The chemical problem at this site was to cover a largely greasy surface while satisfying the lysines and exposed backbone groups scattered across it. The surface belonged to the GST C-terminal domain of valine--tRNA ligase from Takifugu rubripes, and the binder was an antibody Fv. All structures and binding outcomes here were computed by a model, and none was measured at the bench.

Target: NAKQQSQVWQWLSFADNELTPVSCAVVFPLMGMTGLDKKIQQNSRVELMRVLKVLDQALEPRTFLVGESITLADMAVAMAVLLPFKYVLEPSDRNVLMNVTRWFTTCINQPEFLKVLGKISLCEKMVPV

Starting design: VH: QVQLVQSGAEVKKPGSSVKVSCKASGGSLFGDVISWVRQAPGQGLEWMGSIFAFQRIANYAQKFQGRVTITADESTSTAYMELSSLRSEDTAVYYCARHDPYGYDHWGQGTLVTVSS VL: DIQMTQSPSSVSASVGDRVTITCRASQGIDKLLNWYQQKPGKAPKLLIYASSYLVSGVPSRFSGSGSGTDFTLTISSLQPEDFATYYCQQIYNQHTFGQGTKVEIK

A model of the two together, with the target as the first chain:
């Protein structure tokens, strides 16, 4: 319906404009895709956690971001945090982001995600820097 | 579990191009960074470039900038490396490898490319 | 470009010897350095990441150390299966391998 479709578009914008840039800013230097500047990387990590806590609060009463089933919103936002979950968010980080972690784990085990991504292992230890 | 399977050996003439494929079997490439590394006979390892397939963000070694293109096809879980303007010194085994944040933990079997007239 | 220089280029050693290989970066790379082992006709195998962290399943006789520009791989007691070529790799900015160190039977 129109309300749900508007919500989906809002989440797509959030993924593209708020999550993806900060996720890449944290992770790409650790993988040599961009150069490492420790201060910029540390500031990006703080911003990542802030954005993830906003997402965590939004997911507290919900299984999926829009409505009662998986939508494009879940797919886009999950892909935007994929790199942090694989490479940065250690168990201690995930323990303060329980709703996002539950939601992400649910998403990556859906057929739509398994087909594209295969099985995903969550970060145990971030590369030290 | 996941295997990286590369395309077969190729013989090319100078000035031509080669495109080597790297397919994930038993898994997917699109949550990972895929790197291409070559090794000329009797020589060391030489990084050519990497791609984060999901975002299609590639990073190339300066030496290969302008000659190499690295791409990915989401529908087939396949990464590609295309090297143009081939010279005899481009004769090498070309490897793809999966980069997790710890390093290159899975490597393809290698593809021999021979450049001769 | 960050250049990685390994020393020595080769070493001749006996089973049981302690072998030390060094890698020097042309600029600081923090701890973003990996070590690989390669046997003839095979793809390289990751041994150590982040300068000193041993990959699961790699024997404890392998160890790594270093930060900044100077890094070391040590094999505390060389075994027959350790005769191979070893490469360091920086991943601080782009990815650059050292030229390799061949460990041969004396």
């Amino acid at each position: 319906n129109a309300k749900q479709q508007s919500q989906v578009w809002q989440w797509l914008s959030f993924a593209d404009n708020e999550l993806t840039p900060v996720s890449c800013a944290v992770v790409f230097p650790l993988m040599g895709m961009t150069g490492l500047d420790k201060k910029i990387q540390q500031n990006s990590r703080v911003e990542l956690m802030r954005v993830l806590k906003v997402l965590d609060q939004a997911l507290e009463p919900r299984t999926f971001l829009v409505g009662e089933s998986i939508t494009l919103a879940d797919m886009a936002v999950a892909m935007a945090v994929l790199l942090p979950f694989k490479y940065v968010l250690e168990p201690s980080d995930r323990n303060v982001l329980m709703n996002v972690t539950r939601w992400f784990t649910t998403c990556i085990n859906q057929p739509e995600f398994l087909k594209v991504l295969g099985k995903i292992s969550l970060c145990e230890k971030m590369v030290p820097v | 579990q996941v295997q990286l399977v590369q395309s077969g050996a190729e013989v090319k003439k100078p000035g031509s191009s080669v495109k080597v494929s790297c397919k994930a079997s038993g898994g997917s490439l699109f949550g990972d960074v895929i790197s291409w590394v070559r090794q000329a006979p009797g020589q060391g390892l030489e990084w050519m470039g990497s791609i984060f397939a999901f975002q299609r963000i590639a990073n190339y070694a300066q030496k290969f900038q302008g000659r190499v293109t690295i791409t990915a096809d989401e529908s087939t879980s396949t990464a590609y490396m295309e090297l143009s303007s081939l010279r005899s010194e481009d004769t090498a085994v070309y490897y793809c490898a999966r980069h997790d944040p710890y390093g290159y933990d899975h490597w393809g079997q290698g593809t021999l490319v021979t450049v001769s007239s | 470009d960050i250049q990685m220089t390994q020393s020595p280029s080769s070493v001749s050693a006996s089973v049981g010897d302690r072998v030390t290989i060094t890698c020097r970066a042309s600029q600081g790379i923090d701890k973003l350095l990996n070590w690989y082992q390669q046997k003839p006709g095979k793809a390289p195998k990751l041994l150590i990441y982040a300068s000193s962290y041993l990959v699961s399943g790699v024997p404890s006789r392998f160890s790594g150390s270093g930060s900044g520009t100077d890094f070391t791989l040590t094999i505390s007691s060389l075994q027959p299966e350790d005769f191979a070529t070893y490469y360091c790799q920086q991943i601080y900015n782009q990815h650059t391998f050292g030229q390799g160190t061949k460990v041969e039977i004396k």

Binder residues are marked HC (heavy chain) or LC (light chain), and unmarked residues belong to the target. Numbering runs sequentially along each chain, without an antibody scheme. Each step applied several swaps to the template, the best design up to then, and was judged against it.

Step 1 paired HC Y102R with LC L32F. HC Tyr102 had lain against Lys125 and Val127, hydrogen-bonding to the Lys125 backbone, while LC Leu32 touched Val129. Predicted affinity was essentially unchanged, and the template stayed. The arginine only grazed Val127, whereas the phenylalanine reached Leu30 and Leu36, so a loss and a gain may have cancelled.

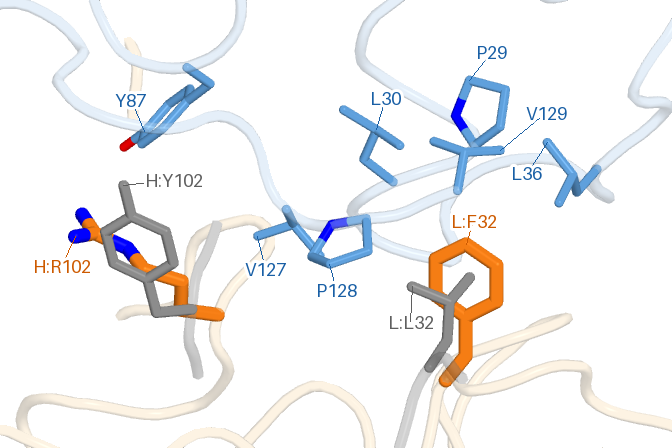
LC L32F and HC Y102R near target Leu30, Leu36, Val127 and Val129, with old side chains gray, new ones orange and target residues blue. In every panel, a dashed line is a polar contact in that particular model; the discussion ignores those that don't recur across predictions.

Step 2 combined HC S28Q, F30L and P101W. HC Ser28 had bonded to the Val116 backbone and, like HC Phe30, touched Leu117; HC Pro101 rested on Tyr87. The design was predicted to bind more weakly and was dropped. The glutamine bonded to the Leu117 backbone and the leucine met Val116, but the tryptophan merely brushed Met31 and Tyr87, perhaps too bulky to settle where proline had.

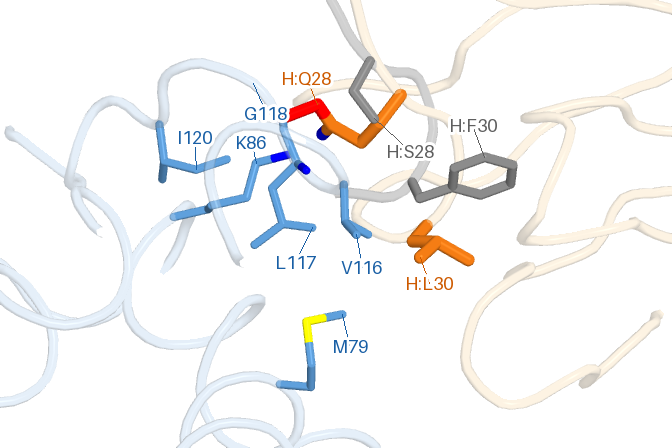
HC S28Q and F30L beside target Val116, Leu117 and Gly118.

In step 3, HC S50K replaced a serine that scarcely reached Met33, and HC Y102H replaced the tyrosine on Lys125 and Val127. The modelled interface deteriorated. The lysine touched Met33 and bonded to the Gly32 backbone, but HC Asn59 lost its bonds to that loop, and the histidine held only Val127. Crowding a charge into an already satisfied loop may have been costly.

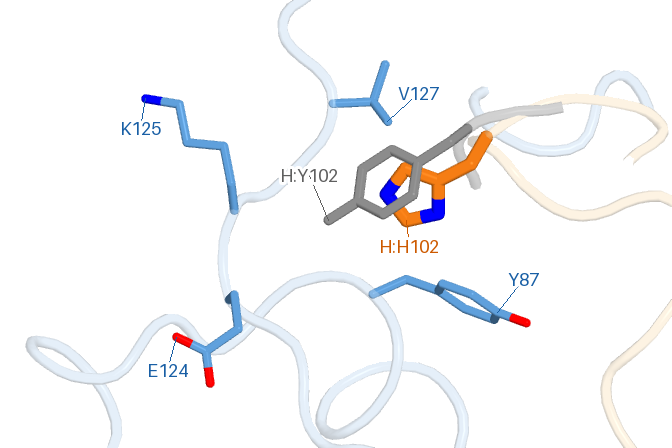
HC Y102H near target Tyr87, Lys125 and Val127.

Step 4 tried HC H99M, at a histidine touching Met31, with HC Y102W, at the tyrosine bonded to Lys125. The pair was predicted to be tolerated, without displacing the template. Methionine kept the Met31 contact, and tryptophan spread over Leu30, Met31, Tyr87 and Val127. That broader coverage possibly just repaid the lost hydrogen bond.

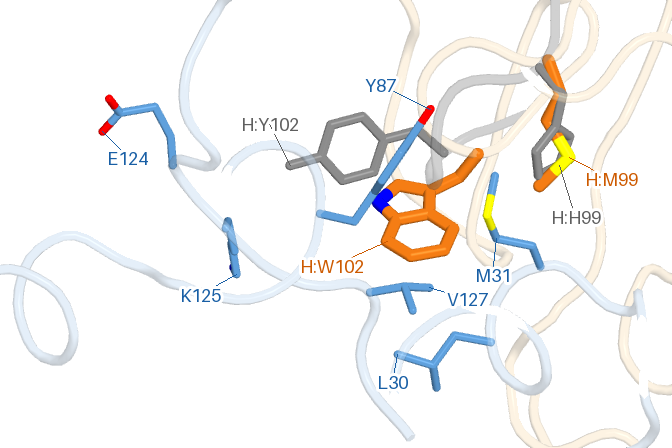
HC Y102W and H99M among target Leu30, Met31, Tyr87 and Val127.

Step 5 made HC F54L and LC Y92F. HC Phe54 had sat on Met79, and LC Tyr92 had leaned on Leu36 while bonding to its backbone. Predicted affinity increased, and this became the template. Both new residues kept their hydrophobic partners, though the hydroxyl's bond was gone. Leucine may have fitted the helix more easily, but the contacts did not explain the gain.

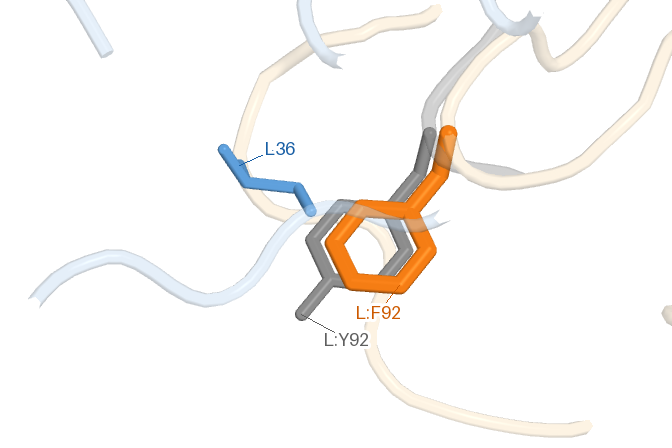
LC Y92F beside target Leu36.

Step 6 introduced HC D32P and P101N, where the aspartate had formed a salt bridge with Lys86 and the proline had covered Tyr87 and Val127. The modelled interface deteriorated sharply. The new proline touched Leu83 and Tyr87, but the asparagine found no lasting partner, and HC Gly31 lost its backbone bond to Lys86. Stripping both polar links from Lys86 while removing a hydrophobic contact probably compounded the harm.

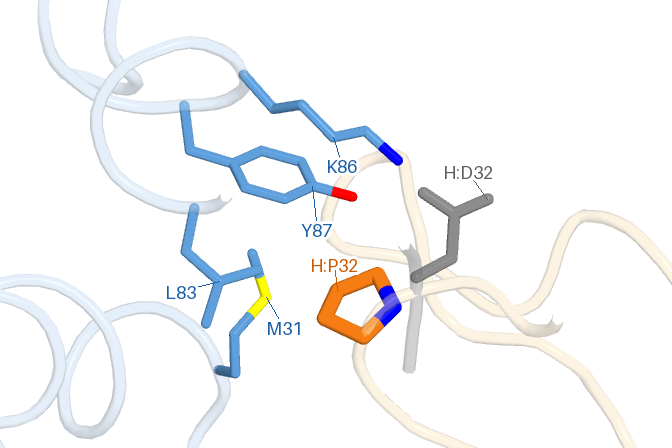
HC D32P near target Leu83, Lys86 and Tyr87.

In step 7, HC S28Y removed the serine bonded to Val116, and LC D30P removed an aspartate paired with Lys38. Predicted affinity held level, so the template was retained. Tyrosine lay across Val116, Leu117 and Gly118, and proline touched Leu36. New packing apparently could stand in for these polar contacts.

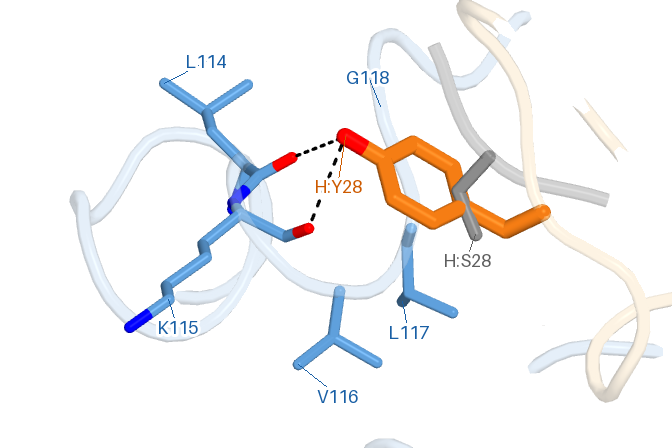
HC S28Y along target Val116, Leu117 and Gly118.

Step 8 joined HC G31Q, at a glycine whose backbone bonded to Lys86, with LC L32A, at the leucine on Val129. Together they were predicted to be damaging. Glutamine preserved the backbone bond, but alanine fell out of contact, and LC Ile91 lost its backbone bond to Gly32. The shortened LC side chain seemed the likelier cause.

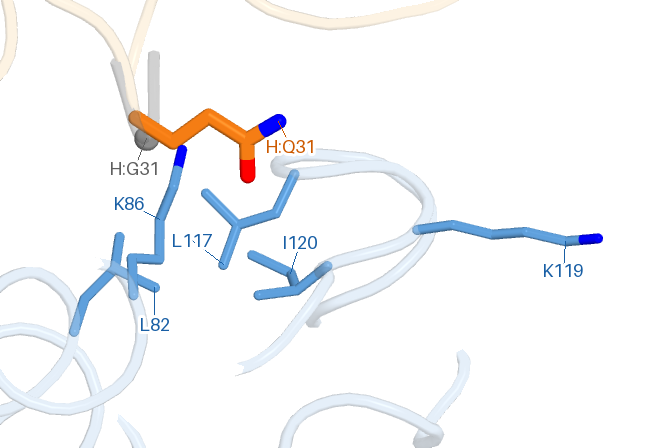
HC G31Q near target Leu82, Lys86 and Leu117.

Step 9 brought HC L54R, I57T and N59T. The old residues had, respectively, touched Met79, touched Phe28, and bonded to the backbone of Gly32 and Met33. Predicted affinity decreased. Arginine stayed on Met79 and bonded to its backbone, but HC Thr57 hardly reached Phe28, and HC Thr59 touched Met33 without the hydrogen bonds. More polar residues at the first two positions probably suited this greasy patch poorly.

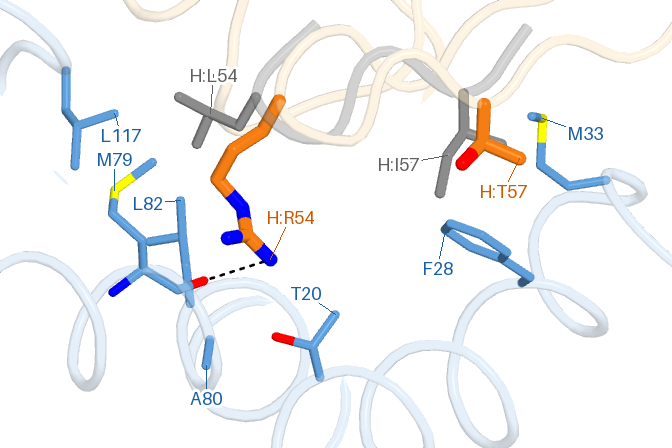
HC L54R and I57T near target Phe28, Met33 and Met79.

Step 10 combined HC D32Y, HC Q55F and LC L32F. HC Asp32 had paired with Lys86, HC Gln55 had skimmed Thr20 and Met79, and LC Leu32 had touched Val129. The design was predicted to bind more tightly and became the template. HC Phe55 settled on Thr20 and Cys24, LC Phe32 covered Leu30 and Leu36, and HC Asp100 gained a bond to Tyr87, while HC Tyr32 only grazed Lys86 and Tyr87. The added aromatic packing plausibly outweighed the lost salt bridge, though no swap was isolated.

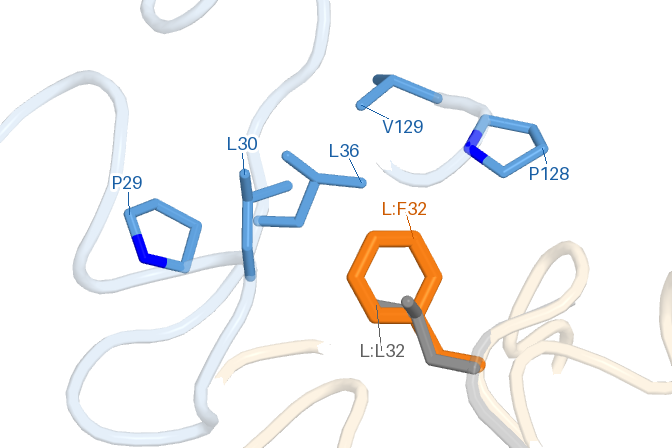
LC L32F among target Leu30, Leu36 and Val129.

Step 11 made HC F52L and H99A. The phenylalanine had lain on Phe28 and Leu83, and the histidine by then barely met Met31. The modelled interface improved, and both swaps entered the template. Leucine nestled among Phe28, Met31 and Met33, while alanine remained marginal. HC Tyr32 now bonded to Lys86, the HC Gly31 backbone switched from Lys86 to Tyr87, and HC Phe30 reached Met79. Smaller side chains may have let the loops seat better.

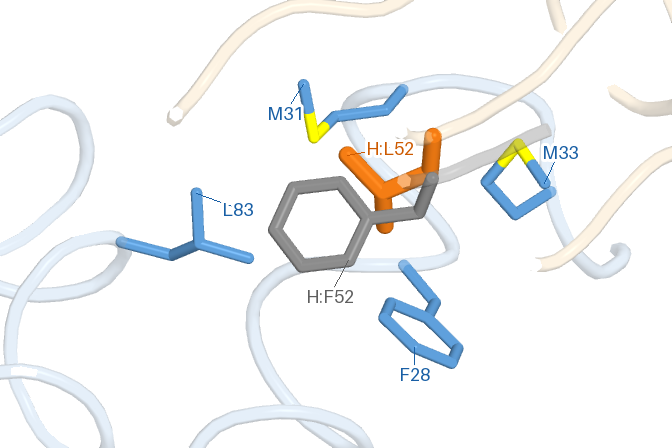
HC F52L among target Phe28, Met31, Met33 and Leu83.

Step 12 tried HC S28A, G31R and D100G. The serine had bonded to Val116, the glycine backbone had bonded to Tyr87, and the aspartate had rested against Tyr87. Predicted affinity decreased steeply. None of the replacements held a stable contact, and HC Tyr32 and Phe30 let go of Lys86 and Met79. Removing several supports while putting a positive charge near Lys86 may have unseated the binder.

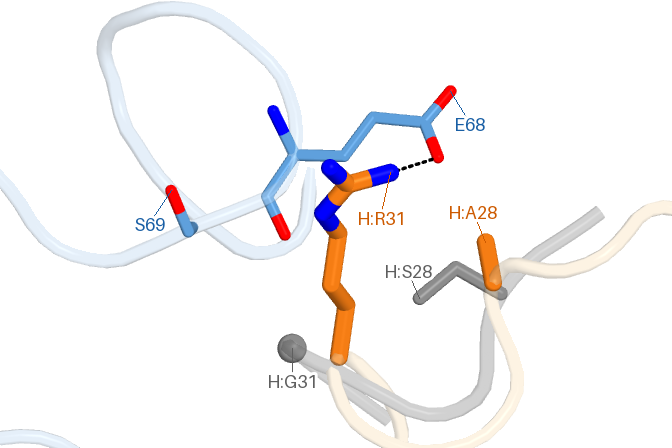
HC G31R and S28A with target Glu68 and Ser69, the old binder overlaid on the new pose.

Step 13 grouped HC G31P, HC P101K and LC Y53S. HC Gly31 had bonded to Tyr87, HC Pro101 had fitted among Leu30, Met31, Tyr87 and Val127, and LC Tyr53 had covered Pro128. The design was predicted to bind much more weakly. The new proline and the lysine made only glancing contacts, the serine made no stable ones, and the bonds to Lys86 and Lys125 disappeared. Losing two nonpolar rings from the interface was a likely cause.

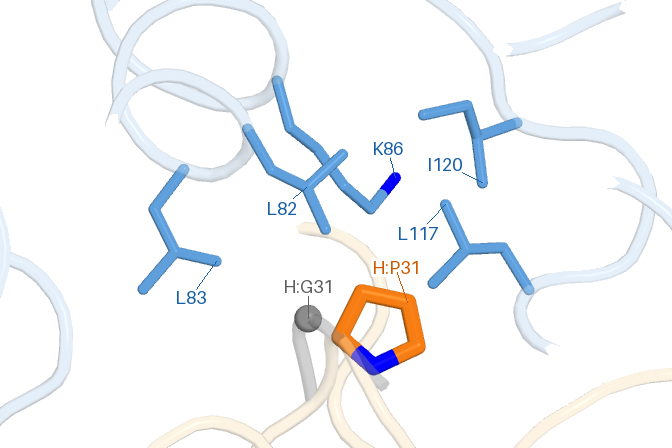
HC G31P near target Leu82, Leu83, Lys86 and Leu117.

In step 14, HC S28T altered the serine on Val116 and Leu117, and HC P101K again replaced the proline in its hydrophobic cluster. The modelled interface deteriorated. Threonine kept only Leu117, while lysine skimmed Lys86, Tyr87, Ser121 and Leu122, and the HC bonds to Lys86 and Tyr87 were lost. A long, charged side chain was probably a poor substitute for the compact ring.

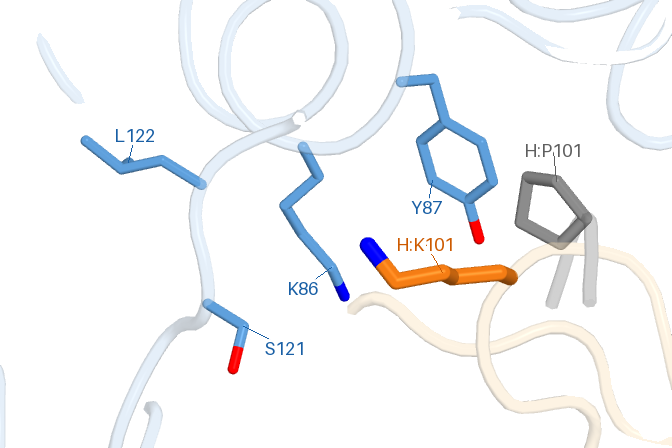
HC P101K near target Lys86, Tyr87, Ser121 and Leu122, the old binder overlaid on the new pose.

Step 15 put HC S28T together with HC G31P, at the residues bonded to Val116 and Tyr87. Both were predicted to be tolerated, and the template stood. Each hydrogen bond survived, and proline added contact with Leu82, although HC Tyr32 lost its bond to Lys86. This pointed to HC P101K as the main liability in step 14 and a probable contributor in step 13.

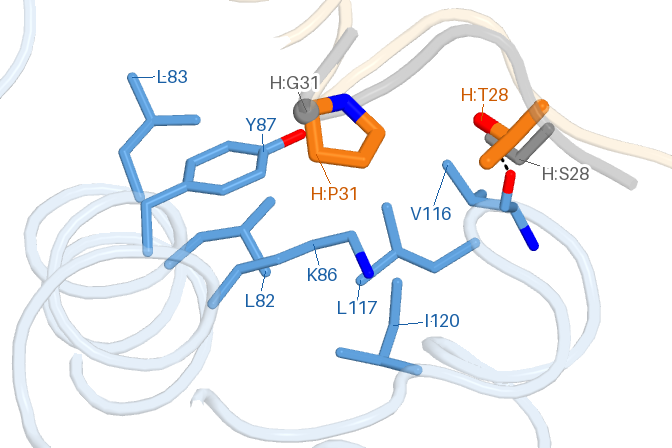
HC G31P and S28T near target Leu82, Tyr87, Val116 and Leu117.

Step 16 comprised HC G31A, HC F55L and LC D30R. The glycine had bonded to Tyr87, the phenylalanine had spanned Thr20, Cys24 and Phe28, and the aspartate had paired with Lys38. Predicted affinity barely moved, and the swaps were not kept. Alanine touched Leu82 and Lys86, and leucine retained only Phe28. Arginine sat near the like charge of Lys38 but touched Val129 and bonded to its backbone, which perhaps compensated.

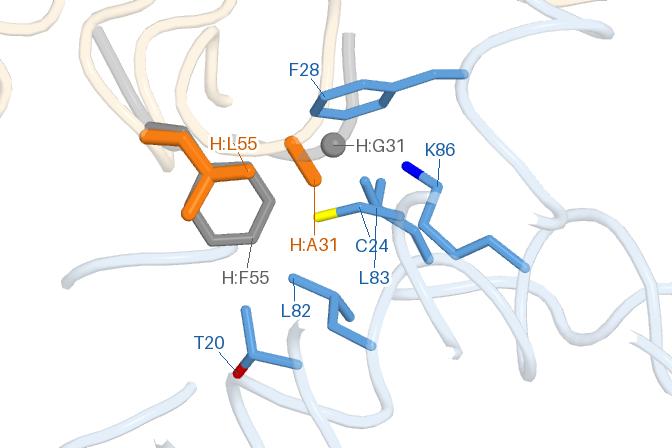
HC G31A and F55L near target Thr20, Cys24, Phe28, Leu82 and Lys86.

Step 17 paired HC A99M, at the alanine just short of Met31, with LC Q94L, at a glutamine bonded backbone to backbone with Gly32. The design was predicted to bind more weakly. Methionine reached Met31 and leucine kept the backbone bond, but HC Gly31 reverted to Lys86 and HC Tyr32 lost its bond there. Bulk at HC 99 may have undone the seating of step 11, which would fit methionine being neutral when it replaced the similarly large histidine, although the LC swap could also have contributed.

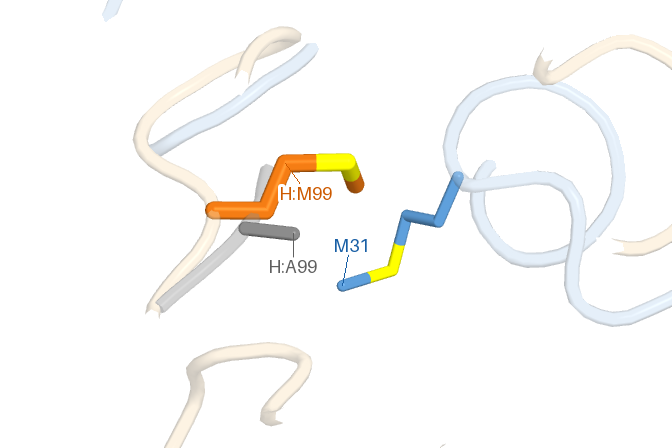
HC A99M beside target Met31.

The best design overall was the template from step 11. It carried HC D32Y, F52L, F54L, Q55F and H99A with LC L32F and Y92F, and was predicted to bind far more tightly than the start, with a confidently modelled interface.

Final design: VH: QVQLVQSGAEVKKPGSSVKVSCKASGGSLFGYVISWVRQAPGQGLEWMGSILALFRIANYAQKFQGRVTITADESTSTAYMELSSLRSEDTAVYYCARADPYGYDHWGQGTLVTVSS VL: DIQMTQSPSSVSASVGDRVTITCRASQGIDKFLNWYQQKPGKAPKLLIYASSYLVSGVPSRFSGSGSGTDFTLTISSLQPEDFATYYCQQIFNQHTFGQGTKVEIK

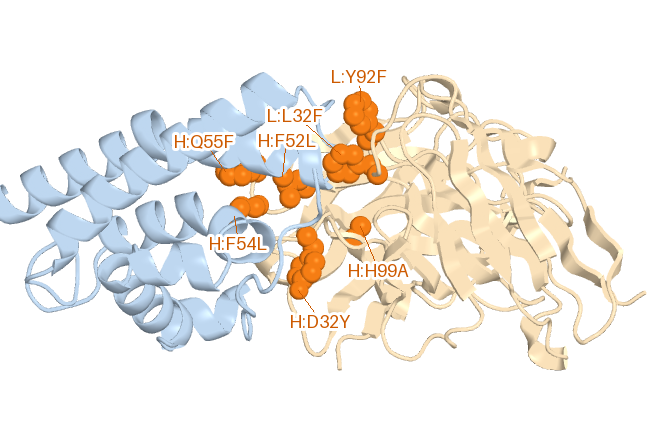
The final complex, with the target pale blue, the binder pale orange and side chains that differ from the start as orange spheres.

The predictions favored well-fitted hydrophobic side chains over sheer bulk. The best design placed leucine at HC 52 against Phe28, Met31 and Met33, leucine at HC 54 against Leu82 and Leu83, and isoleucine at HC 57 on Phe28 and Met33. Phenylalanines at HC 55, LC 32 and LC 92 covered the Thr20 and Cys24 patch and the Leu30 and Leu36 patch. Proline at HC 101, among Leu30, Met31, Tyr87 and Val127, looked the most important to keep, since every design that replaced it fared worse. A small residue appeared to suit HC 99.

The favored polar contacts were mostly with backbone: HC Asn59, LC Gln94 and LC His95 held the stretch from Met31 to Met33, HC Gly31 bonded through its own backbone to Tyr87, and HC Tyr32 engaged Lys86. Neither starting salt bridge seemed essential, and HC 28, HC 31, HC 102 and LC 30 each accepted some variation. With the caveat that swaps were always tested in groups, the predictions argued against positive charges at HC 31, 50, 54 and 101, against trimming LC 32, LC 53, HC 57 or HC 100, and against leaving Lys86 and Tyr87 both without hydrogen-bonding partners.